# Side-chain swaps in a minibinder for a COQ10 START domain

How can a small helical protein cover a greasy surface while accommodating the charged groups along its edge? That is the problem at this site on the Coenzyme Q-binding protein COQ10 START domain-containing protein from Actinomycetota, where helices and loops present leucine, isoleucine, valine and phenylalanine beside arginine and glutamate. All structures and binding effects here are computed, and none comes from an experiment.

Target sequence: MIYFLAEFVTSKGCGMADASKAGLTDSIIIDASVNAIMETLLDFESYPDWMSGVVEVEVIKRDKKKRGTQVRYVVDAILTKVNYTLDYTYKEKENKIETAYVEGDLDDCSSWYKLEALDDDRTEVTYHYEVAYSIPRALLNPLTKRLLKSVDKRVMNSSLNDLKKRCVLES

Starting binder: QSKLIKLLQRLEEVVEKLEDGEDDEDEAMEAFKSARKEAKDLKNSGEISEDVFAFLSPLISNFYYLYVPRR

Modelled complex:
Amino acid sequence: MIYFLAEFVTSKGCGMADASKAGLTDSIIIDASVNAIMETLLDFESYPDWMSGVVEVEVIKRDKKKRGTQVRYVVDAILTKVNYTLDYTYKEKENKIETAYVEGDLDDCSSWYKLEALDDDRTEVTYHYEVAYSIPRALLNPLTKRLLKSVDKRVMNSSLNDLKKRCVLES
Amino acid sequence: QSKLIKLLQRLEEVVEKLEDGEDDEDEAMEAFKSARKEAKDLKNSGEISEDVFAFLSPLISNFYYLYVPRR
Repeated sequence: MIYFLAEFVTSKGCGMADASKAGLTDSIIIDASVNAIMETLLDFESYPDWMSGVVEVEVIKRDKKKRGTQVRYVVDAILTKVNYTLDYTYKEKENKIETAYVEGDLDDCSSWYKLEALDDDRTEVTYHYEVAYSIPRALLNPLTKRLLKSVDKRVMNSSLNDLKKRCVLES
Repeated sequence: QSKLIKLLQRLEEVVEKLEDGEDDEDEAMEAFKSARKEAKDLKNSGEISEDVFAFLSPLISNFYYLYVPRR
């Protein structure tokens, strides 16, 4: 989900860059149970098979239930590959997954998934992310921000649809 | 700077038309290709810096791959 903006965080050598923050929240309804979707999200090692842009995933730490609690990603941005590590916290009562930035090529990021059962076989999945990155000063204008937001919306929609397709194929 | 703003305006207009469903994929593809070439020309002429080009080039490429289906 965060991989698109990774290309912009690696725009090093800009002496006039300012820190910036992008974020988006969106939802999709998936014809699968909360448990089925959660199992898909917890299967980190399979992400390269279905989540566009993910090249490698490594689960560094697991909890007592074998869920990944620290996960390293290699993401294929268009011009370069980007590495980052996220910590995962599971809020079981809320059917929520929260992530926090540990280290890598980003300035900072965070995200969460929330799964809300509509019935036994349909779930609303909400995803939220925030990413800190640097934008050259010459591009700090409303046009650039609108263009970045348009790409973010498209990437978010594509990523949520990838999850939907994966969950349906497994059912 | 002025040429950069005009380039960004053209990109925004193409994206807006695509999002509104006024879809001409061949025209959009050519517009994104033209924008990428102009960004390179602006860098080569010194009108935008290497850092600005390094940011702008991938942005335009993402529009090409995300909005123009399979080419």

The 71-residue binder meets the target with helices 1 and 3. Every swap is in the binder, and each variant is built from and compared with the current lead, initially the starting design.

## D51N and V52A

What happens when D51N removes a charge and V52A trims a side chain in helix 3?

Prediction: The variant scores level with the current lead. Position 51 only grazes target P136 before and after, with asparagine also brushing A17. V52 rests against target L139, whereas alanine just skims P136, A138 and L139. The valine contact appears dispensable in this pairing.

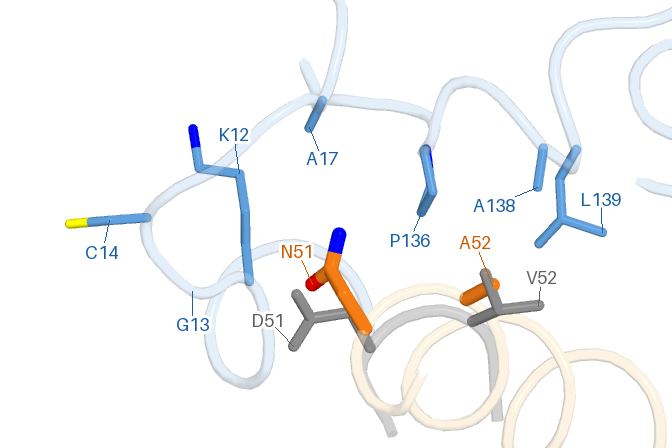
D51N and V52A near target P136, A138 and L139, with old side chains gray, new ones orange and target residues blue. The close-ups each come from a single predicted structure, whose polar contacts are dashed; only those that persist from model to model count as bonds in the text.

## Q9L and D51A

How does the binder respond to two nonpolar replacements, Q9L in helix 1 and D51A in helix 3?

Prediction: The effect is neutral. Leucine lies against target L143 as glutamine did, while position 51 trades its light touch on P136 for contact with target C14. Extra hydrophobicity here seems to offer little.

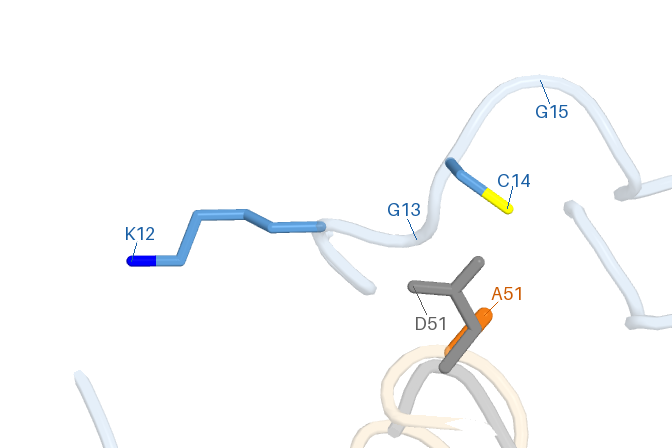
D51A beside target K12, G13, C14 and G15.

## Y67S

What follows when Y67S replaces a ring with a small polar group late in helix 3?

Prediction: Essentially nothing changes in the ranking. Tyrosine leans on target R154 and hydrogen-bonds to the backbone of S150; serine scarcely reaches R154. Binder E19 and N62 gain hydrogen bonds to target S150 and E7, respectively, which may compensate.

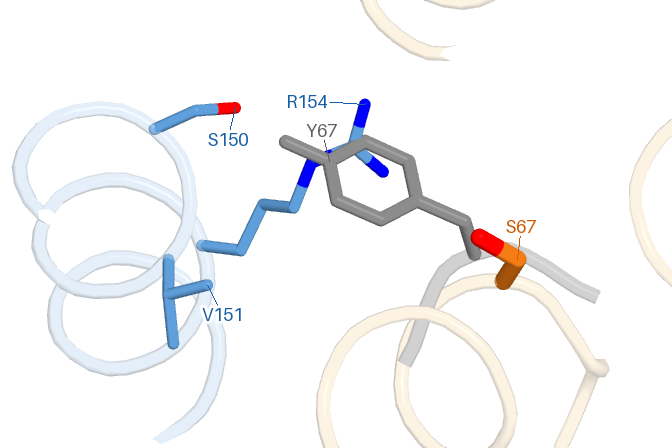
Y67S with target S150, V151 and R154.

## Y65L

What does the aromatic-to-aliphatic swap Y65L do in helix 3?

Prediction: The two designs score alike. Either side chain meets I78 in a target loop, suggesting that this contact needs nonpolar surface but no ring.

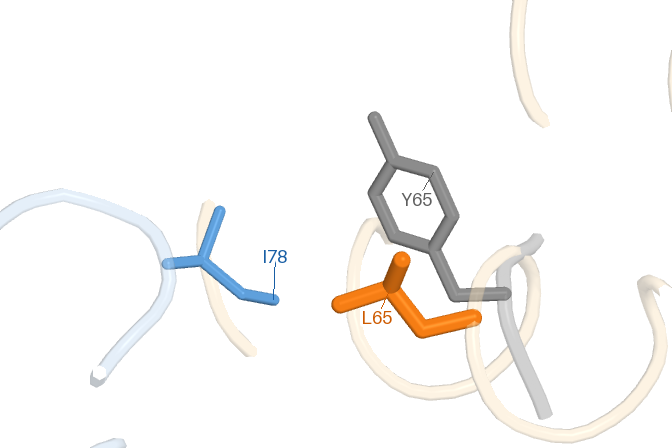
Y65L next to target I78.

## L8K and F63M

How do L8K in helix 1 and F63M in helix 3 fare together?

Prediction: The effect is strongly negative. In the current lead, L8 nestles against target L143 and L147, and F63 against L147 and V151. The variant cannot be placed reliably, so its contacts are unknown. Burying lysine's charge among leucines is a plausible cost, though losing the ring could also matter.

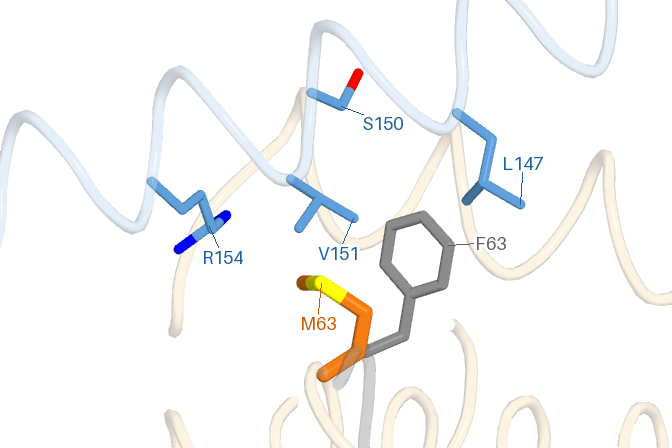
F63M with target L147, S150, V151 and R154.

## L4V and E12D

What comes of shortening two helix 1 side chains through L4V and E12D?

Prediction: There is no clear change. Valine retains only a trace of leucine's contact with target L139. Aspartate stays against target L143, like glutamate, and adds a salt bridge to R146. Gain and loss may cancel, or both may be minor.

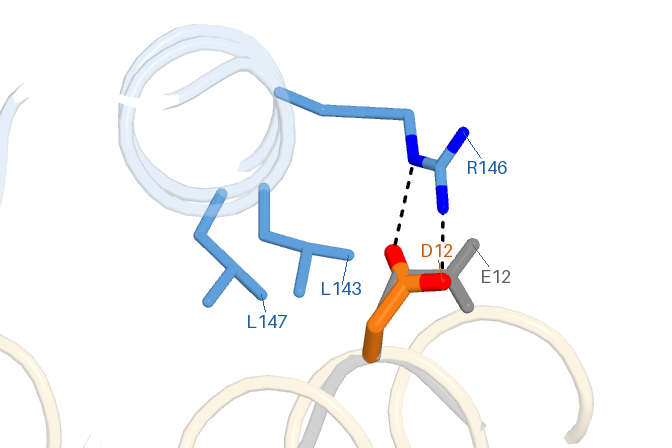
E12D with target L143, R146 and L147.

## L8Y

What is the effect of L8Y alone in helix 1?

Prediction: It scores far below the current lead. Leucine's fit against target L143 and L147 gives way to an uncertain binding arrangement. This single swap shows that position 8 is sensitive, probably because the space suits a compact aliphatic group better than a rigid ring bearing a hydroxyl.

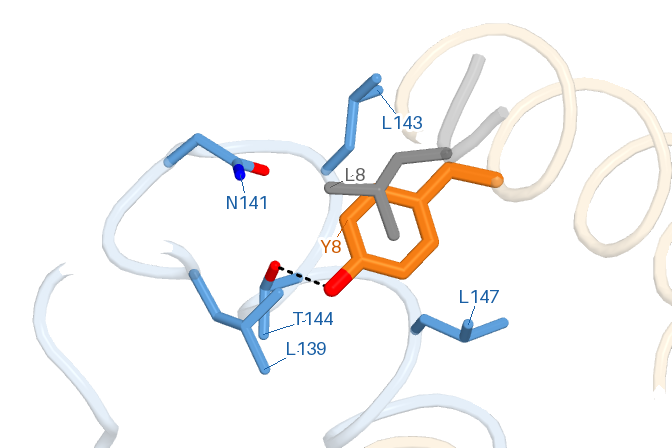
L8Y with target L139, N141, L143, T144 and L147.

## L8R and F63V

Where does the binder land with L8R in helix 1 and F63V in helix 3?

Prediction: It lands below the current lead. Arginine keeps target L143 but loses L147, and valine exchanges phenylalanine's contact with L147 and V151 for a faint touch on V151. The binder shifts: its L4, Q9 and L11 lose their contacts, while its V15 meets target L143, R146 and L147. Poorer coverage of the hydrophobic surface is a likely cause, but neither swap is isolated.

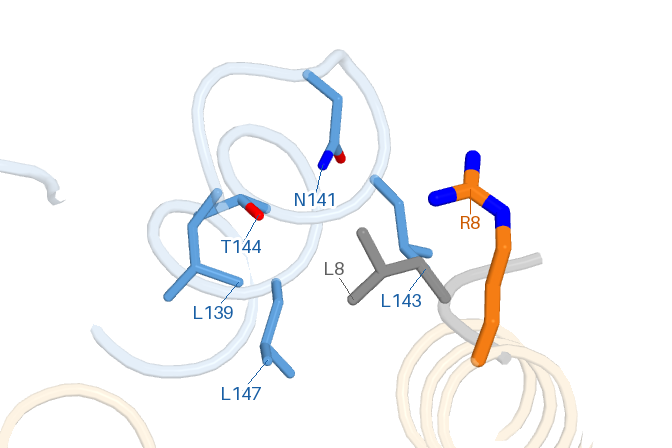
L8R with target L139, N141, L143, T144 and L147.

## L4E and L8F

What results from adding an acid and a ring to helix 1 with L4E and L8F?

Prediction: A large negative effect follows. The original leucines cover target L139, L143 and L147; the variant has no dependable placement. Phenylalanine may crowd position 8, as tyrosine might, but glutamate beside L139 could be responsible too.

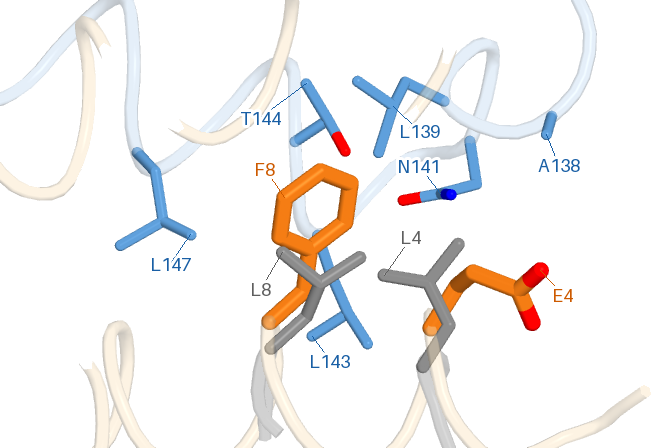
L4E and L8F, overlaid on the earlier design's pose, near target L139, L143 and L147.

## L4W and Q9Y

How does helix 1 take the aromatic pair L4W and Q9Y?

Prediction: The variant scores well below the current lead, by a wide margin. L4 originally touches target L139 and Q9 touches L143, but the new complex is too uncertain to interpret. With V4 and L9 tolerated earlier, excess bulk at either position is a reasonable guess.

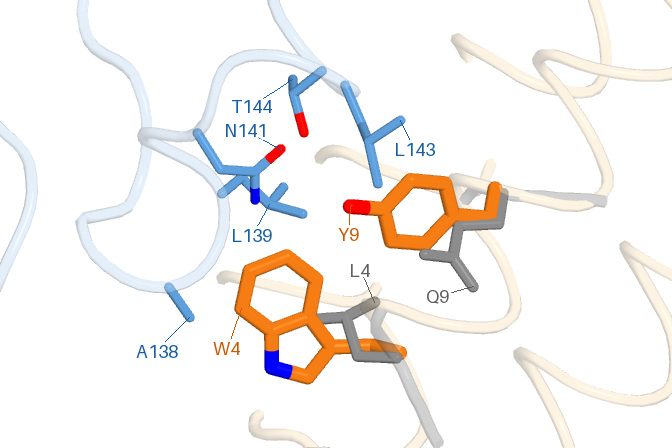
L4W and Q9Y, overlaid on the earlier design's pose, near target L139, N141 and L143.

## E19D and P58A

What happens with E19D in helix 1 and P58A in helix 3?

Prediction: The effect is positive, and this variant becomes the current lead. E19 only brushes target S150, whereas aspartate forms a salt bridge with R154, which also gains a hydrogen bond from binder Y67. Position 58 moves from target E7 and L79 to E7 and F8. Alanine restores the backbone NH that proline lacks and may steady the helix. Either swap, or both, could supply the gain.

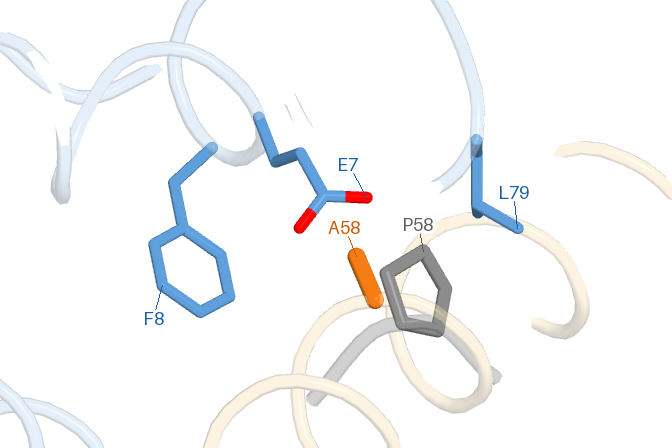
P58A with target E7, F8 and L79.

## I5V

What does removing one carbon through I5V do in helix 1?

Prediction: The variant ties with the current lead, which keeps E19D and P58A. Isoleucine skims target N141 and L143, and valine skims only L143, so there is probably little to lose.

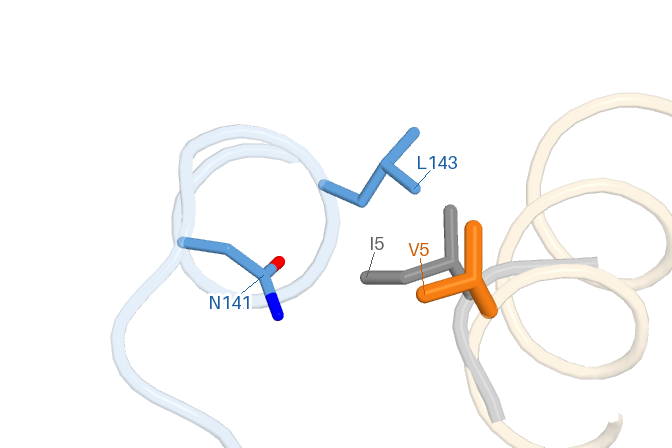
I5V near target N141 and L143.

## Y67E

How does an acid introduced by Y67E fare in helix 3?

Prediction: The effect is negligible. Tyrosine's hydrogen bond and side-chain contact with target R154 become a salt bridge. Together with the serine result, this suggests that position 67 depends on no single interaction.

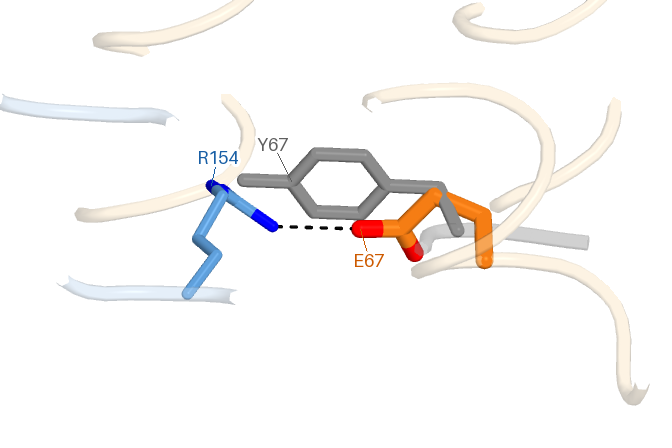
Y67E beside target R154.

## V52Y and S61F

What follows from placing two rings on helix 3 with V52Y and S61F?

Prediction: The effect is sharply negative. V52 adjoins target L139 and S61 adjoins I78, while the variant's position on the target is unresolved. One or both sites may lack room for a ring.

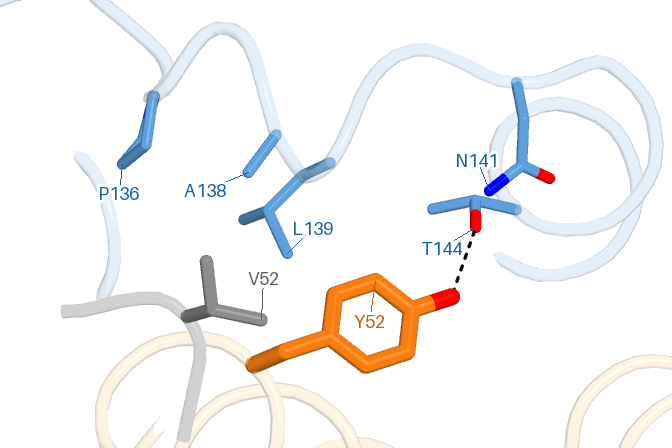
V52Y with target P136, A138, L139, N141 and T144.

## L66F

What does the larger side chain of L66F do late in helix 3?

Prediction: It scores above the current lead and replaces it. Leucine contacts target V151, R154 and V155. Phenylalanine gives up V151, keeps the other two and reaches I78 and S158. Binder Y67 also switches its hydrogen bond from target R154 to the S150 backbone. The ring appears to span the space between the target's helix and loop, and this swap alone accounts for the gain.

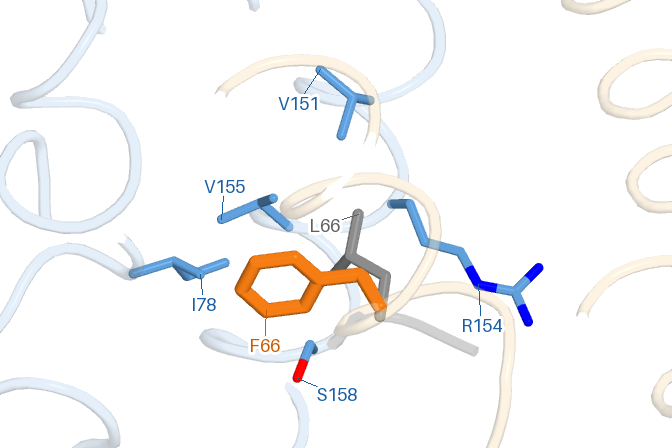
L66F among target I78, V151, R154, V155 and S158.

## L11V

How does the shorter side chain of L11V fare in helix 1?

Prediction: The effect is negative, so the current lead stands. Both residues touch target L147, so that contact does not explain the drop. Elsewhere, binder L8 loses target L139 and F55 loses T144, although other contacts form. Valine's weaker helix preference or a subtly altered fit may contribute.

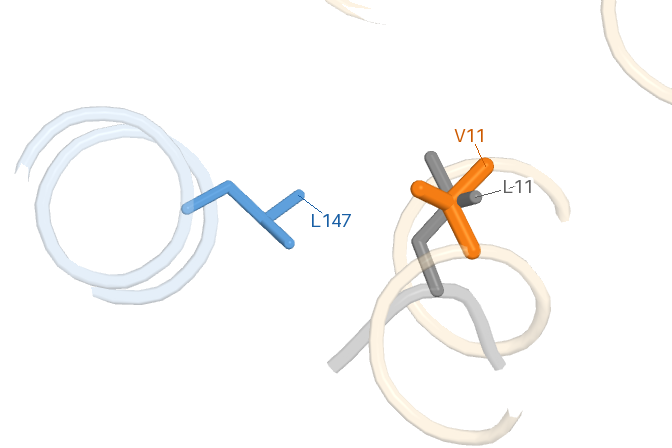
L11V beside target L147.

## What this target wants

The best design carries E19D, P58A and L66F. It scores far above the start, and its interface is modelled with confidence.

Final binder: QSKLIKLLQRLEEVVEKLDDGEDDEDEAMEAFKSARKEAKDLKNSGEISEDVFAFLSALISNFYYFYVPRR

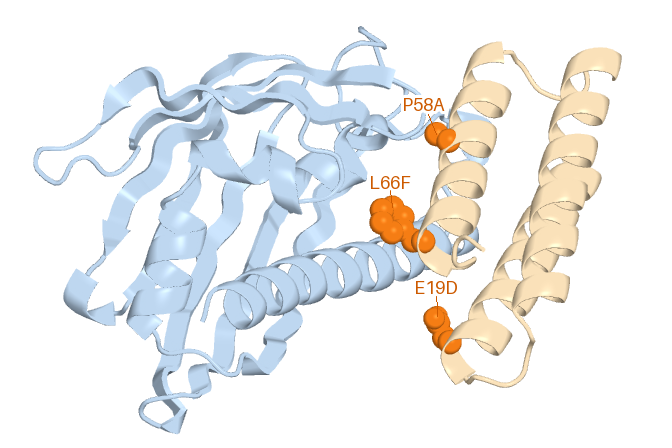
The final complex, with the target pale blue, the binder pale orange and side chains that differ from the start as orange spheres.

The predictions favor a closely fitted hydrophobic center. Keep leucine at binder position 8, against target L139, L143 and L147, and at 11, against L147. Binder F55, L59 and F63 extend this surface over target F8, L147, L148 and V151, although their individual importance is untested. Phenylalanine is favored over leucine at 66, between target I78 and V155.

D19 and A58 are favored as a pair, though D19's salt bridge is not among the final modelled contacts. Binder positions 5, 9, 51, 65 and 67 accept the modest changes or trimming tried, and a new salt bridge does not by itself ensure a predicted gain.

Avoid tyrosine at 8 and valine at 11. Charges or phenylalanine at 8, and the aromatic pairs at 4 and 9 or 52 and 61, are also disfavored, though that evidence comes only from combined swaps.